Shaping a nanobody against LptA

The surface in question lies on the lipopolysaccharide export protein LptA of Halomonas anticariensis. It is built mostly of beta strands and mixes hydrophobic side chains with polar and charged ones. Our binder is a nanobody of 126 residues.

The target sequence: MTRLFRSPSKPRFPSGLLMAGMLATLAALPVQALESDANAPIEVTADRLDLDEHAGTAIYTGDVDIQQGSMQLTGERVEILRNDAGEVTRITATGDRAYIEQRPAPDEPIVRGWGRKIIYHAAERRVELINQAELHQAHDTFDGGYVQYYLDSRTVQARSDVEGQERQRVRMTLNPEQE

The starting binder: QVQLVESGGGLVQAGGSLRLSCAASGRTFSIVIMGWFRQAQGKEREFVATIIWSDDPLYYTNSVKGRFTISRDDATNTVYLQMNSLKPEDTAIYYCAAITRRSGIRPRDEDDYDYWGQGTQVTVSS

Modelled complex:
């Protein structure tokens, strides 16, 4: 299987650099030619890698930095889970704090999240921020012990209950005059 | 045992392209990671790129990002390094290497690689 998280039925485009490109005949294709973050190559920086045969997972440790398209995830330890088709289904990061950013759509601002544990569920495009959680969405901020965010619906749920000794009360700042 | 044989090196003008191949044979099912390293005259061997044998590319060294692509062909047990926009600074002997261990792997550390090819010379003229 050729690598690159291939979309099935897409025509291969030797990404022609159209030096003399004159005809606008293909302008109707650009929207469908863009790849999602899930189809972008994953680039990883870490000190150590462990592959868990029983779980089918890759575990990265040591100042981990993962980039896939617009998504960047950092932490002390990151676990990537793939399904049988090789698609990423879940990414779990831990640290003091772990950090994620991602652009929900091409023309939207980057959403940024922090937590001592972050779980990204790729199929749902859902992010869980756990313990010392903080979410920045445009000009709105949400703080709490647990925050989850759905990228597509832009739904935020936050609560104070966190396993541990200190309750982290929910706080949010909303700016109704922003776009 | 795993044997690795590189090919595809040669002389090319700056701005040109080459594709290196690394054919693996023997107990290829035991390979976990394949990597490319290079050694220029008078310098230490340096990491270039790695790929998990069953997955996508992991790492590229910064000086080759956007110009080099590591890839794999399962049918032939071959890993490729496509090198575009070559510069004189890319002149080196290029080595293919493999890791057969599944834990405690440092993919950019040459000391973690268990098997090595003989190397293929790439020369980029200005």
């Amino acid at each position: 299987m050729t690598r690159l998280f291939r979309s099935p039925s897409k025509p291969r485009f030797p990404s022609g650099l159209l030096m003399a490109g004159m005809l606008a005949t293909l302008a109707a294709l650009p929207v469908q030619a863009l790849e999602s973050d899930a189809n972008a190559p994953i680039e990883v920086t870490a000190d150590r890698l462990d592959l868990d045969e029983h779980a089918g997972t890759a575990i990265y440790t040591g100042d981990v930095d993962i980039q896939q398209g617009s998504m960047q995830l950092t932490g002390e330890r990151v676990e990537i889970l793939r399904n049988d088709a090789g698609e990423v289904t879940r990414i779990t990061a831990t640290g003091d704090r772990a950090y994620i950013e991602q652009r929900p759509a091409p023309d939207e601002p980057i959403v940024r999240g922090w937590g001592r544990k972050i779980i990204y569920h790729a199929a749902e495009r859902r992010v869980e921020l756990i313990n010392q959680a903080e979410l920045h969405q445009a000009h709105d901020t949400f703080d709490g012990g647990y925050v989850q965010y759905y990228l597509d619906s832009r739904t935020v749920q936050a609560r104070s209950d966190v396993e541990g000794q200190e309750r982290q009360r929910v706080r949010m700042t909303l700016n109704p005059e922003q776009e | 045992q795993v044997q690795l044989v590189e090919s595809g090196g040669g002389l090319v003008q700056a701005g040109g392209s080459l594709r290196l191949s690394c054919a693996a044979s023997g107990r290829t099912f035991s390979i976990v990671i394949m990597g490319w390293f290079r050694q220029a005259q008078g310098k230490e061997r340096e990491f270039v790129a790695t790929i998990i044998w069953s997955d996508d590319p992991l790492y590229y060294t910064n000086s080759v990002k956007g110009r080099f692509t590591i890839s794999r062909d399962d049918a032939t047990n071959t890993v490729y390094l496509q090198m575009n926009s070559l510069k004189p600074e890319d002149t080196a002997i290029y080595y293919c290497a493999a890791i057969t261990r599944r834990s405690g792997i440092r993919p950019r550390d040459e000391d973690d690689y268990d098997y090595w090819g003989q190397g293929t010379q790439v020369t980029v003229s200005s």

Residues are numbered sequentially along each chain, with no antibody numbering scheme. All structures here are computed, so every effect on binding is a prediction rather than a measurement. Each candidate is made from, and compared with, the best design so far, which we call the baseline.

Does I33L/P57A/R102S/R108N compromise binding?

Result: Yes, predicted binding is compromised. The changes reshape a hydrophobic side chain in CDR1, remove a proline from CDR2 and take positive charge out of CDR3. Neither this candidate nor the starting design can be placed reliably on the target, so contacts cannot explain the decline. The start remains the baseline.

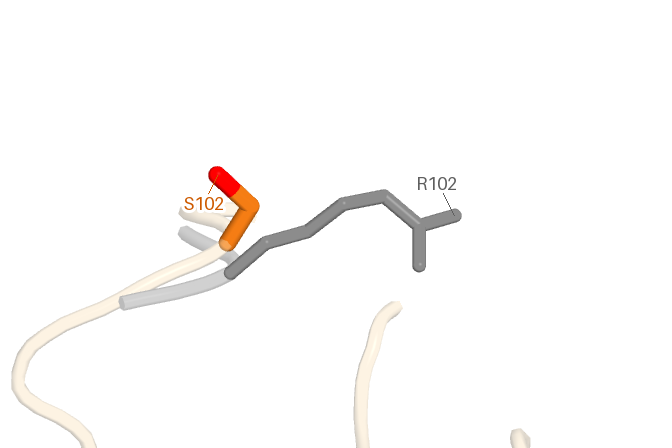
R102S on superimposed binders, with no target residue near enough to draw; close-ups show the old side chain in gray, the new one in orange and target residues in blue. The close-ups each come from a single predicted structure, whose polar contacts are dashed; the text counts only contacts that most of the models share.

How does G104A alter the interaction between binder and target?

Result: It leaves the predicted interaction essentially unaltered. Alanine adds a methyl group to CDR3 and restricts the backbone more than glycine does, but the binder's position stays uncertain. We do not keep the change.

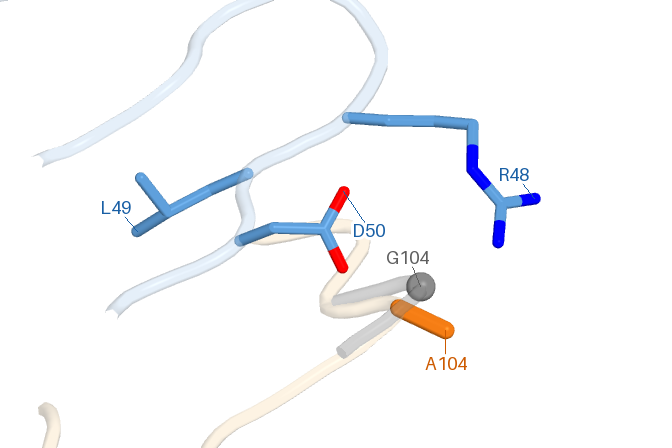
G104A with target Arg48, Leu49 and Asp50.

Could you tell me whether I52E improves affinity for the target?

Result: No, predicted affinity drops. A hydrophobic side chain in CDR2 becomes a negatively charged one. With no dependable arrangement of the complex before or after, we cannot say what either touches. The baseline stands.

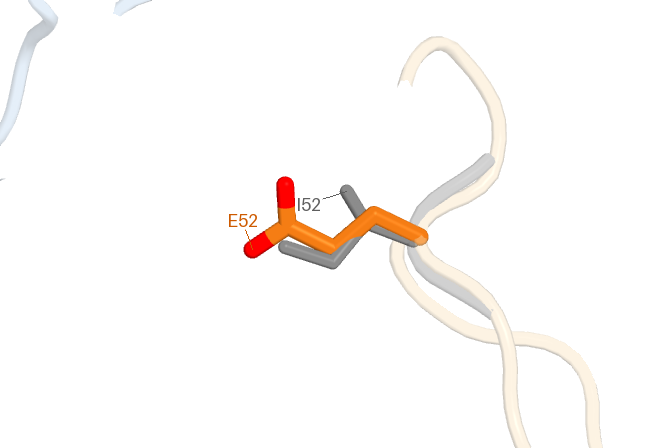
I52E on superimposed binders, with no target residue close enough to show.

How does I52V/S103G/G104Y/I105M look for binding?

Result: Poor; modelled binding deteriorates. The binder's side chain at 52 shrinks, while a stretch of CDR3 acquires a shifted glycine, an aromatic ring and a flexible methionine. The complex is still unsettled, which leaves the cause unknown, and we stay with the starting design.

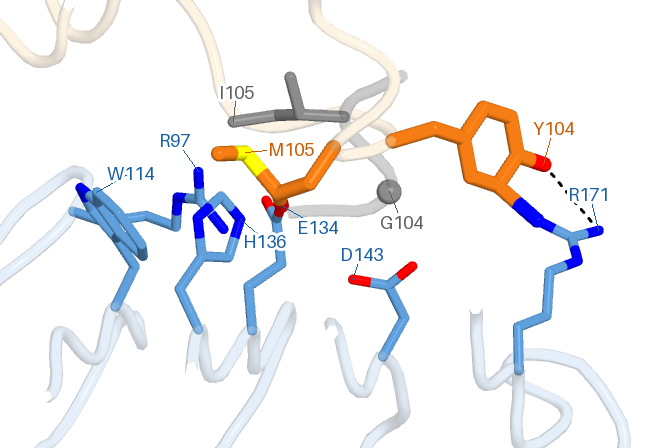
I105M and G104Y on superimposed binders, with target residues including Arg97, Trp114, Glu134 and His136.

Which direction does binding move with S54F/P57G/L58T/R102S?

Result: Sharply upward, in the prediction. The binder now has a well-defined place on the target. Its Phe54 nestles against target Leu51, Gly56, Thr57, Ala58, Ile80 and Arg82, and its backbone hydrogen-bonds to that arginine. Much of this pocket is lined with hydrocarbon, a natural setting for a phenyl ring.

Binder Thr58 pairs backbone to backbone with target Ile42 and Val44, as neighboring strands do, and its hydroxyl also bonds to the backbone of Ile42. Binder Gly57 only grazes those residues, though replacing a rigid proline may free the chain to line up. In CDR3, Ser102 rests against target Leu51 and pairs with its backbone. Pocket filling and strand pairing plausibly cooperate, but the changes arrive together and none can claim the gain alone. All four enter the new baseline.

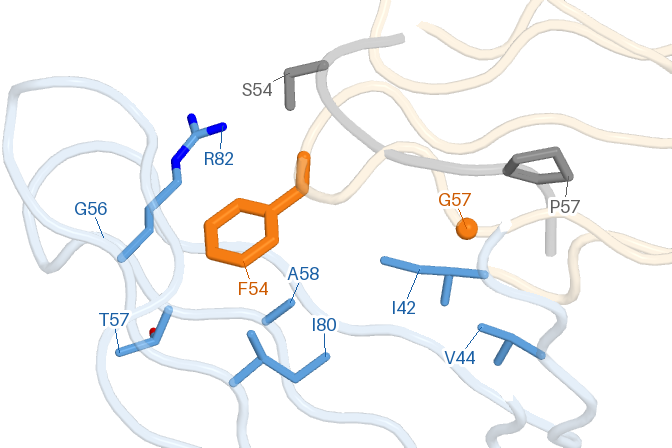
S54F and P57G on superimposed binders, with target Ile42, Val44, Gly56, Thr57, Ala58, Ile80 and Arg82.

Which way does affinity for the target move with V32K/D55L/S103R/G104A?

Result: Upward, as computed. Binder Lys32 keeps the contact that valine has with target Leu51 and reaches farther, forming a salt bridge with target Glu53. At binder position 55, aspartate's hydrogen bond to target Tyr60 gives way to leucine lying against the hydrophobic target residues Ile42, Ile80 and Val88.

Little differs in CDR3. Arg103, like the serine it replaces, merely brushes target Leu49 and Asp50, and Ala104 retains a backbone hydrogen bond to that aspartate. Elsewhere, binder Ile52 loses contact with target Tyr60. The salt bridge and the added hydrophobic contact are likely contributors, though neither is tested alone. This candidate becomes the baseline.

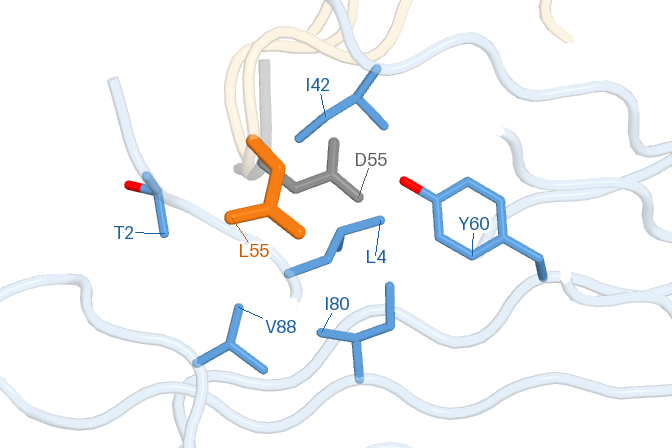
D55L with target Thr2, Leu4, Ile42, Tyr60, Ile80 and Val88.

Does I52R compromise binding?

Result: Yes, predicted binding is severely compromised. In the baseline, binder Ile52 sits against target Leu49; with arginine there, the binder no longer has a reliable placement. A long, positively charged side chain may be hard to accommodate at this spot. We keep the baseline.

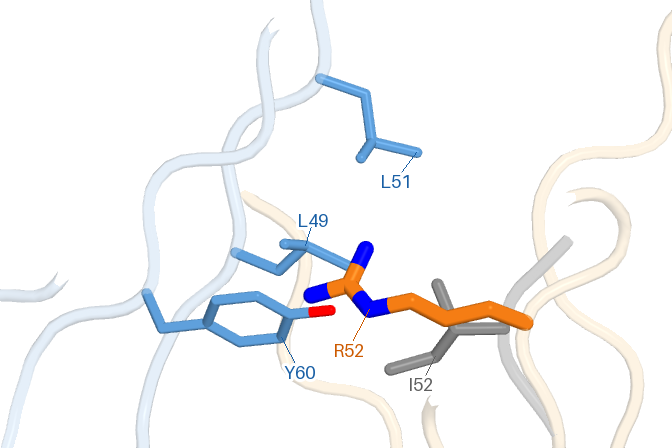
I52R on superimposed binders, with target Leu49, Leu51 and Tyr60.

How does I52E alter the interaction when made on the present baseline?

Result: The predicted interaction is enhanced. Binder Glu52 still lies against target Leu49, and it also touches target Tyr60 and hydrogen-bonds to it. Glutamate seems to suit both neighbors, offering methylene groups to the leucine and a carboxylate to the tyrosine hydroxyl. Nearby, binder Leu55 trades contact with target Val88 for target Tyr60, and binder Tyr59 lets go of target Thr45.

Recall that this same change lowers predicted affinity in the starting design. Presumably the glutamate pays off only once the rest of the binder holds it beside a partner. Glu52 joins the baseline.

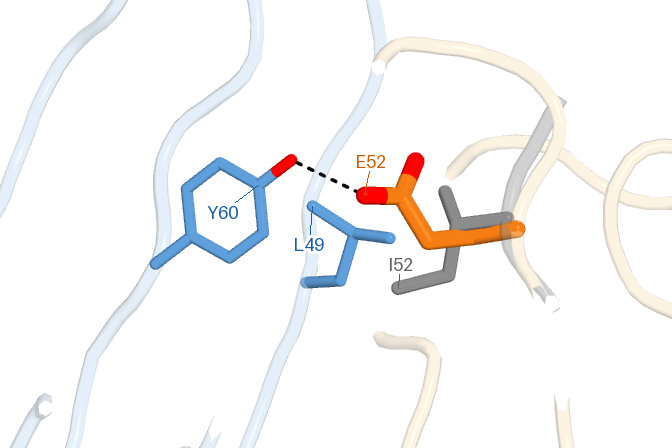
I52E with target Leu49 and Tyr60.

Would you say that M34I/F54P/G57A/T58L improves affinity?

Result: No, predicted affinity drops steeply. Binder Pro54 touches only target Arg82, giving up the rest of the pocket and the backbone hydrogen bond. Binder Leu58 preserves the pairing with target Ile42 and Val44 but has no hydroxyl to reinforce it. Binder Ala57 now leans on target Val44, while position 34 has no consistent contact either way.

Binder Leu55 shifts from target Tyr60 to Arg82 and Val88, and binder Tyr59 regains target Thr45. The losses at 54 and 58 probably outweigh these additions, although we cannot apportion the blame. None of the changes is kept.

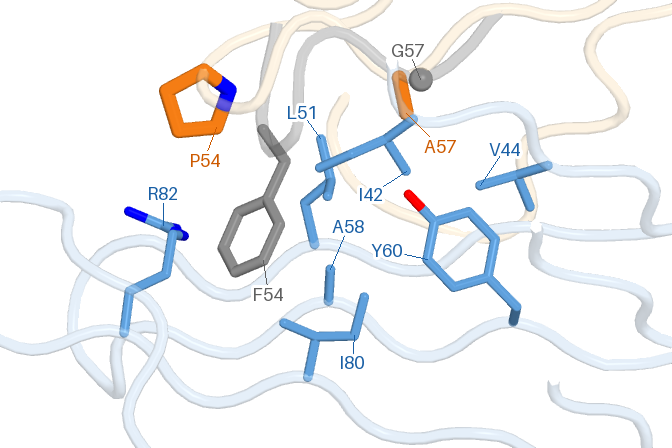
F54P and G57A with target residues including Val44, Leu51, Ile80 and Arg82.

How does F54I/G57E/T58L/I105N look for binding?

Result: Very poor; modelled binding deteriorates greatly. The binder loses its defined position, so we can reason only from what is removed: the ring at 54, the flexibility at 57, the hydroxyl at 58 and the hydrophobic side chain at 105. In the baseline, binder Ile105 both touches target Leu49 and pairs with its backbone. Any of these losses could matter, and the baseline holds.

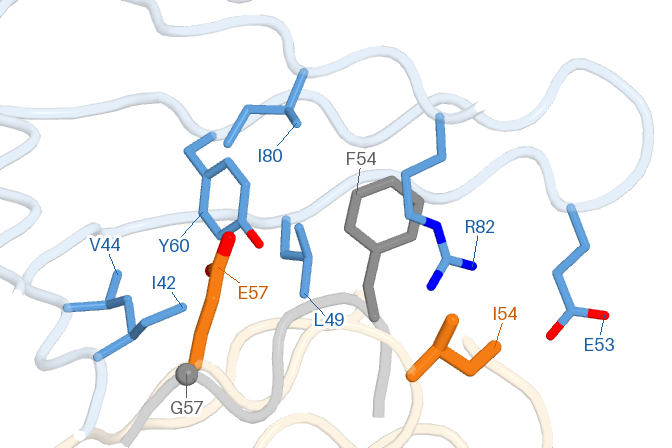
F54I and G57E on superimposed binders, with target residues including Ile42, Val44, Ile80 and Arg82.

Which direction does binding move with E52T/F54Y/Y59V/R103D?

Result: Far downward, by prediction. Binder Thr52 scarcely reaches target Leu49 and Tyr60, and glutamate's hydrogen bond is gone. Binder Tyr54 occupies the pocket and adds hydrogen bonds to the backbone of target Gly56 and Thr57, but loses target Ile80. Binder Val59 maintains contact with target Val44.

Binder Asp103 only skims target Leu49 and Asp50, as arginine does, yet it brings negative charge toward an acidic stretch. The salt bridge between binder Arg108 and target Asp47 also disappears. No single cause is isolated, but notice that new hydrogen bonds do not guarantee a better design. We set this candidate aside.

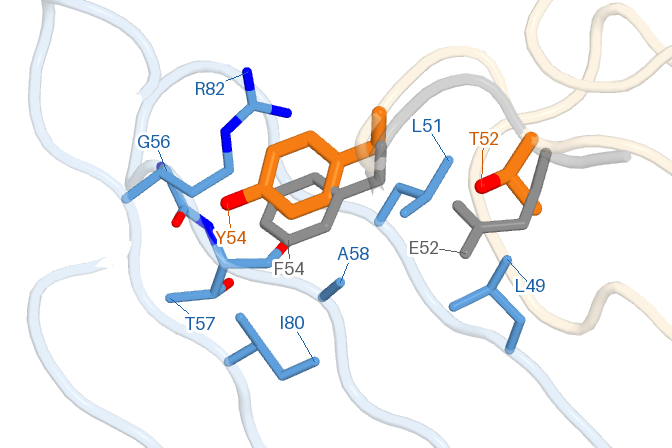
F54Y and E52T with target residues including Leu49, Gly56, Thr57 and Ile80.

Which way does affinity move with T58I?

Result: Steeply downward, as computed. Isoleucine branches at the same carbon as threonine but lacks the hydroxyl that bonds to the backbone of target Ile42, and the complex becomes uncertain. This suggests that the small polar side chain helps secure the strand pairing. The pairing survives in one earlier candidate with binder Leu58, however, so isoleucine's shape may matter too. Thr58 stays.

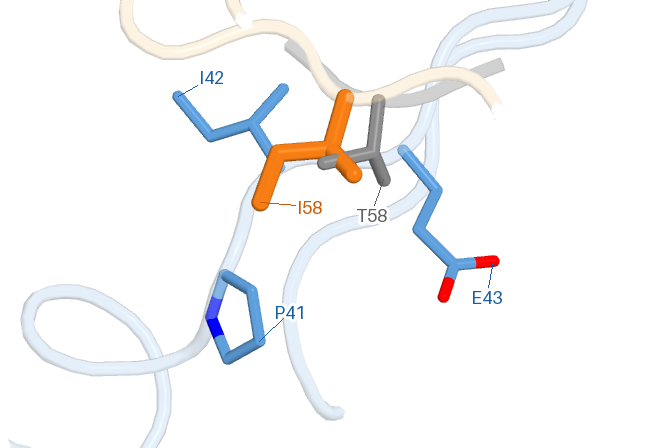
T58I with target Pro41, Ile42 and Glu43.

Does I33L/F54S/T58H/I105T compromise binding?

Result: Yes, predicted binding suffers greatly. No trustworthy placement remains from which to read new contacts. Binder Ile33 has only a glancing contact with target Leu49 in the baseline, so suspicion falls more on the loss of binder Phe54, Thr58 and Ile105, all closely engaged with the target. The baseline is unchanged.

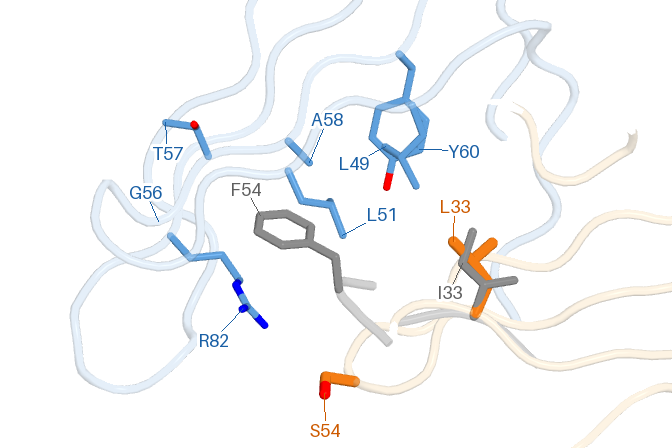
F54S and I33L on superimposed binders, with target residues including Leu49, Leu51, Ala58 and Arg82.

How does F54S alone alter the interaction?

Result: The predicted interaction is greatly diminished. Binder Ser54 keeps the backbone hydrogen bond to target Arg82 but none of the ring's packing, and binder Lys32 no longer presses against target Glu53. Because the backbone bond survives, this single change points to filling the pocket as the main contribution of Phe54, which we retain.

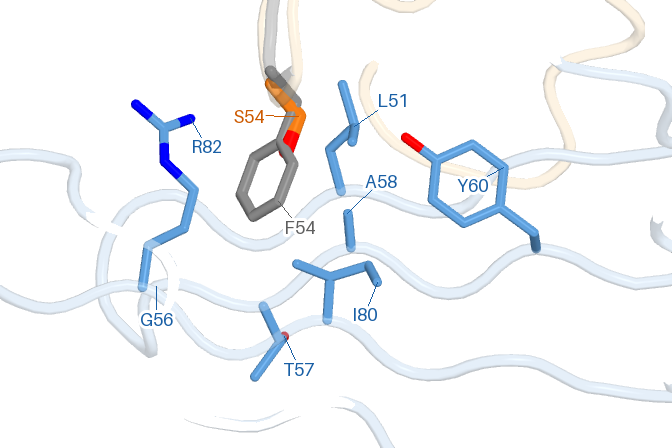
F54S with target Leu51, Gly56, Thr57, Ala58, Tyr60, Ile80 and Arg82.

Could you tell me whether F54D improves affinity?

Result: No, predicted affinity drops, though less than with serine. Binder Asp54 also gives up the ring's packing, and it sits near the like charge of target Glu53, but it forms a salt bridge with target Arg82. That attraction may recover part of the loss. The change is not kept.

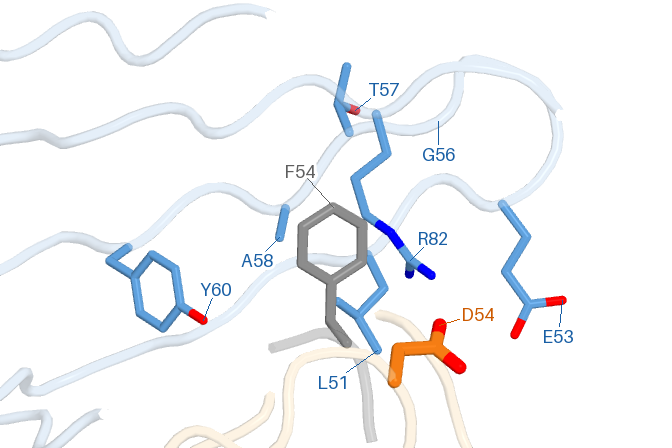
F54D with target residues including Leu51, Glu53, Ala58 and Arg82.

The best design overall is therefore the eighth candidate, which carries V32K/I52E/S54F/D55L/P57G/L58T/R102S/S103R/G104A. Its interface is modelled with confidence, and it is predicted to bind far better than the start.

Its sequence: QVQLVESGGGLVQAGGSLRLSCAASGRTFSIKIMGWFRQAQGKEREFVATIEWFLDGTYYTNSVKGRFTISRDDATNTVYLQMNSLKPEDTAIYYCAAITRSRAIRPRDEDDYDYWGQGTQVTVSS

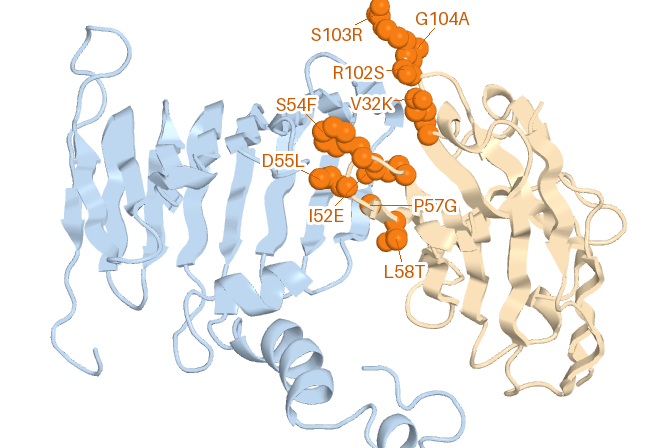
The whole final complex, with the target in pale blue, the binder in pale orange and side chains that differ from the start as orange spheres.

What, then, does this target want from a binder? The predictions favor a phenylalanine at binder position 54, filling the pocket around target Leu51, Ala58, Ile80 and Arg82. They also favor backbone pairing, with a threonine at 58 along target Ile42 and Val44, and with binder Ser102 and Ile105 along target Leu51 and Leu49. A glycine at binder position 57 may ease that fit, though it is never tested alone.

With those in place, the predictions favor glutamate at binder position 52, reaching target Tyr60. The best model also sets hydrophobic binder residues Leu55 and Tyr59 against target Ile80 and Val44, respectively, and answers target Glu53 and Asp47 with the positive charges of binder Lys32 and Arg108.

In the binder, the clearest things to avoid are a small polar or acidic residue at 54, isoleucine in place of threonine at 58, and arginine at 52. Other replacements at 54, 58 and 105 fare badly too, but only as parts of larger sets of changes. And as Glu52 shows, a change that is disfavored before the binder has a defined position can be favored once it has one.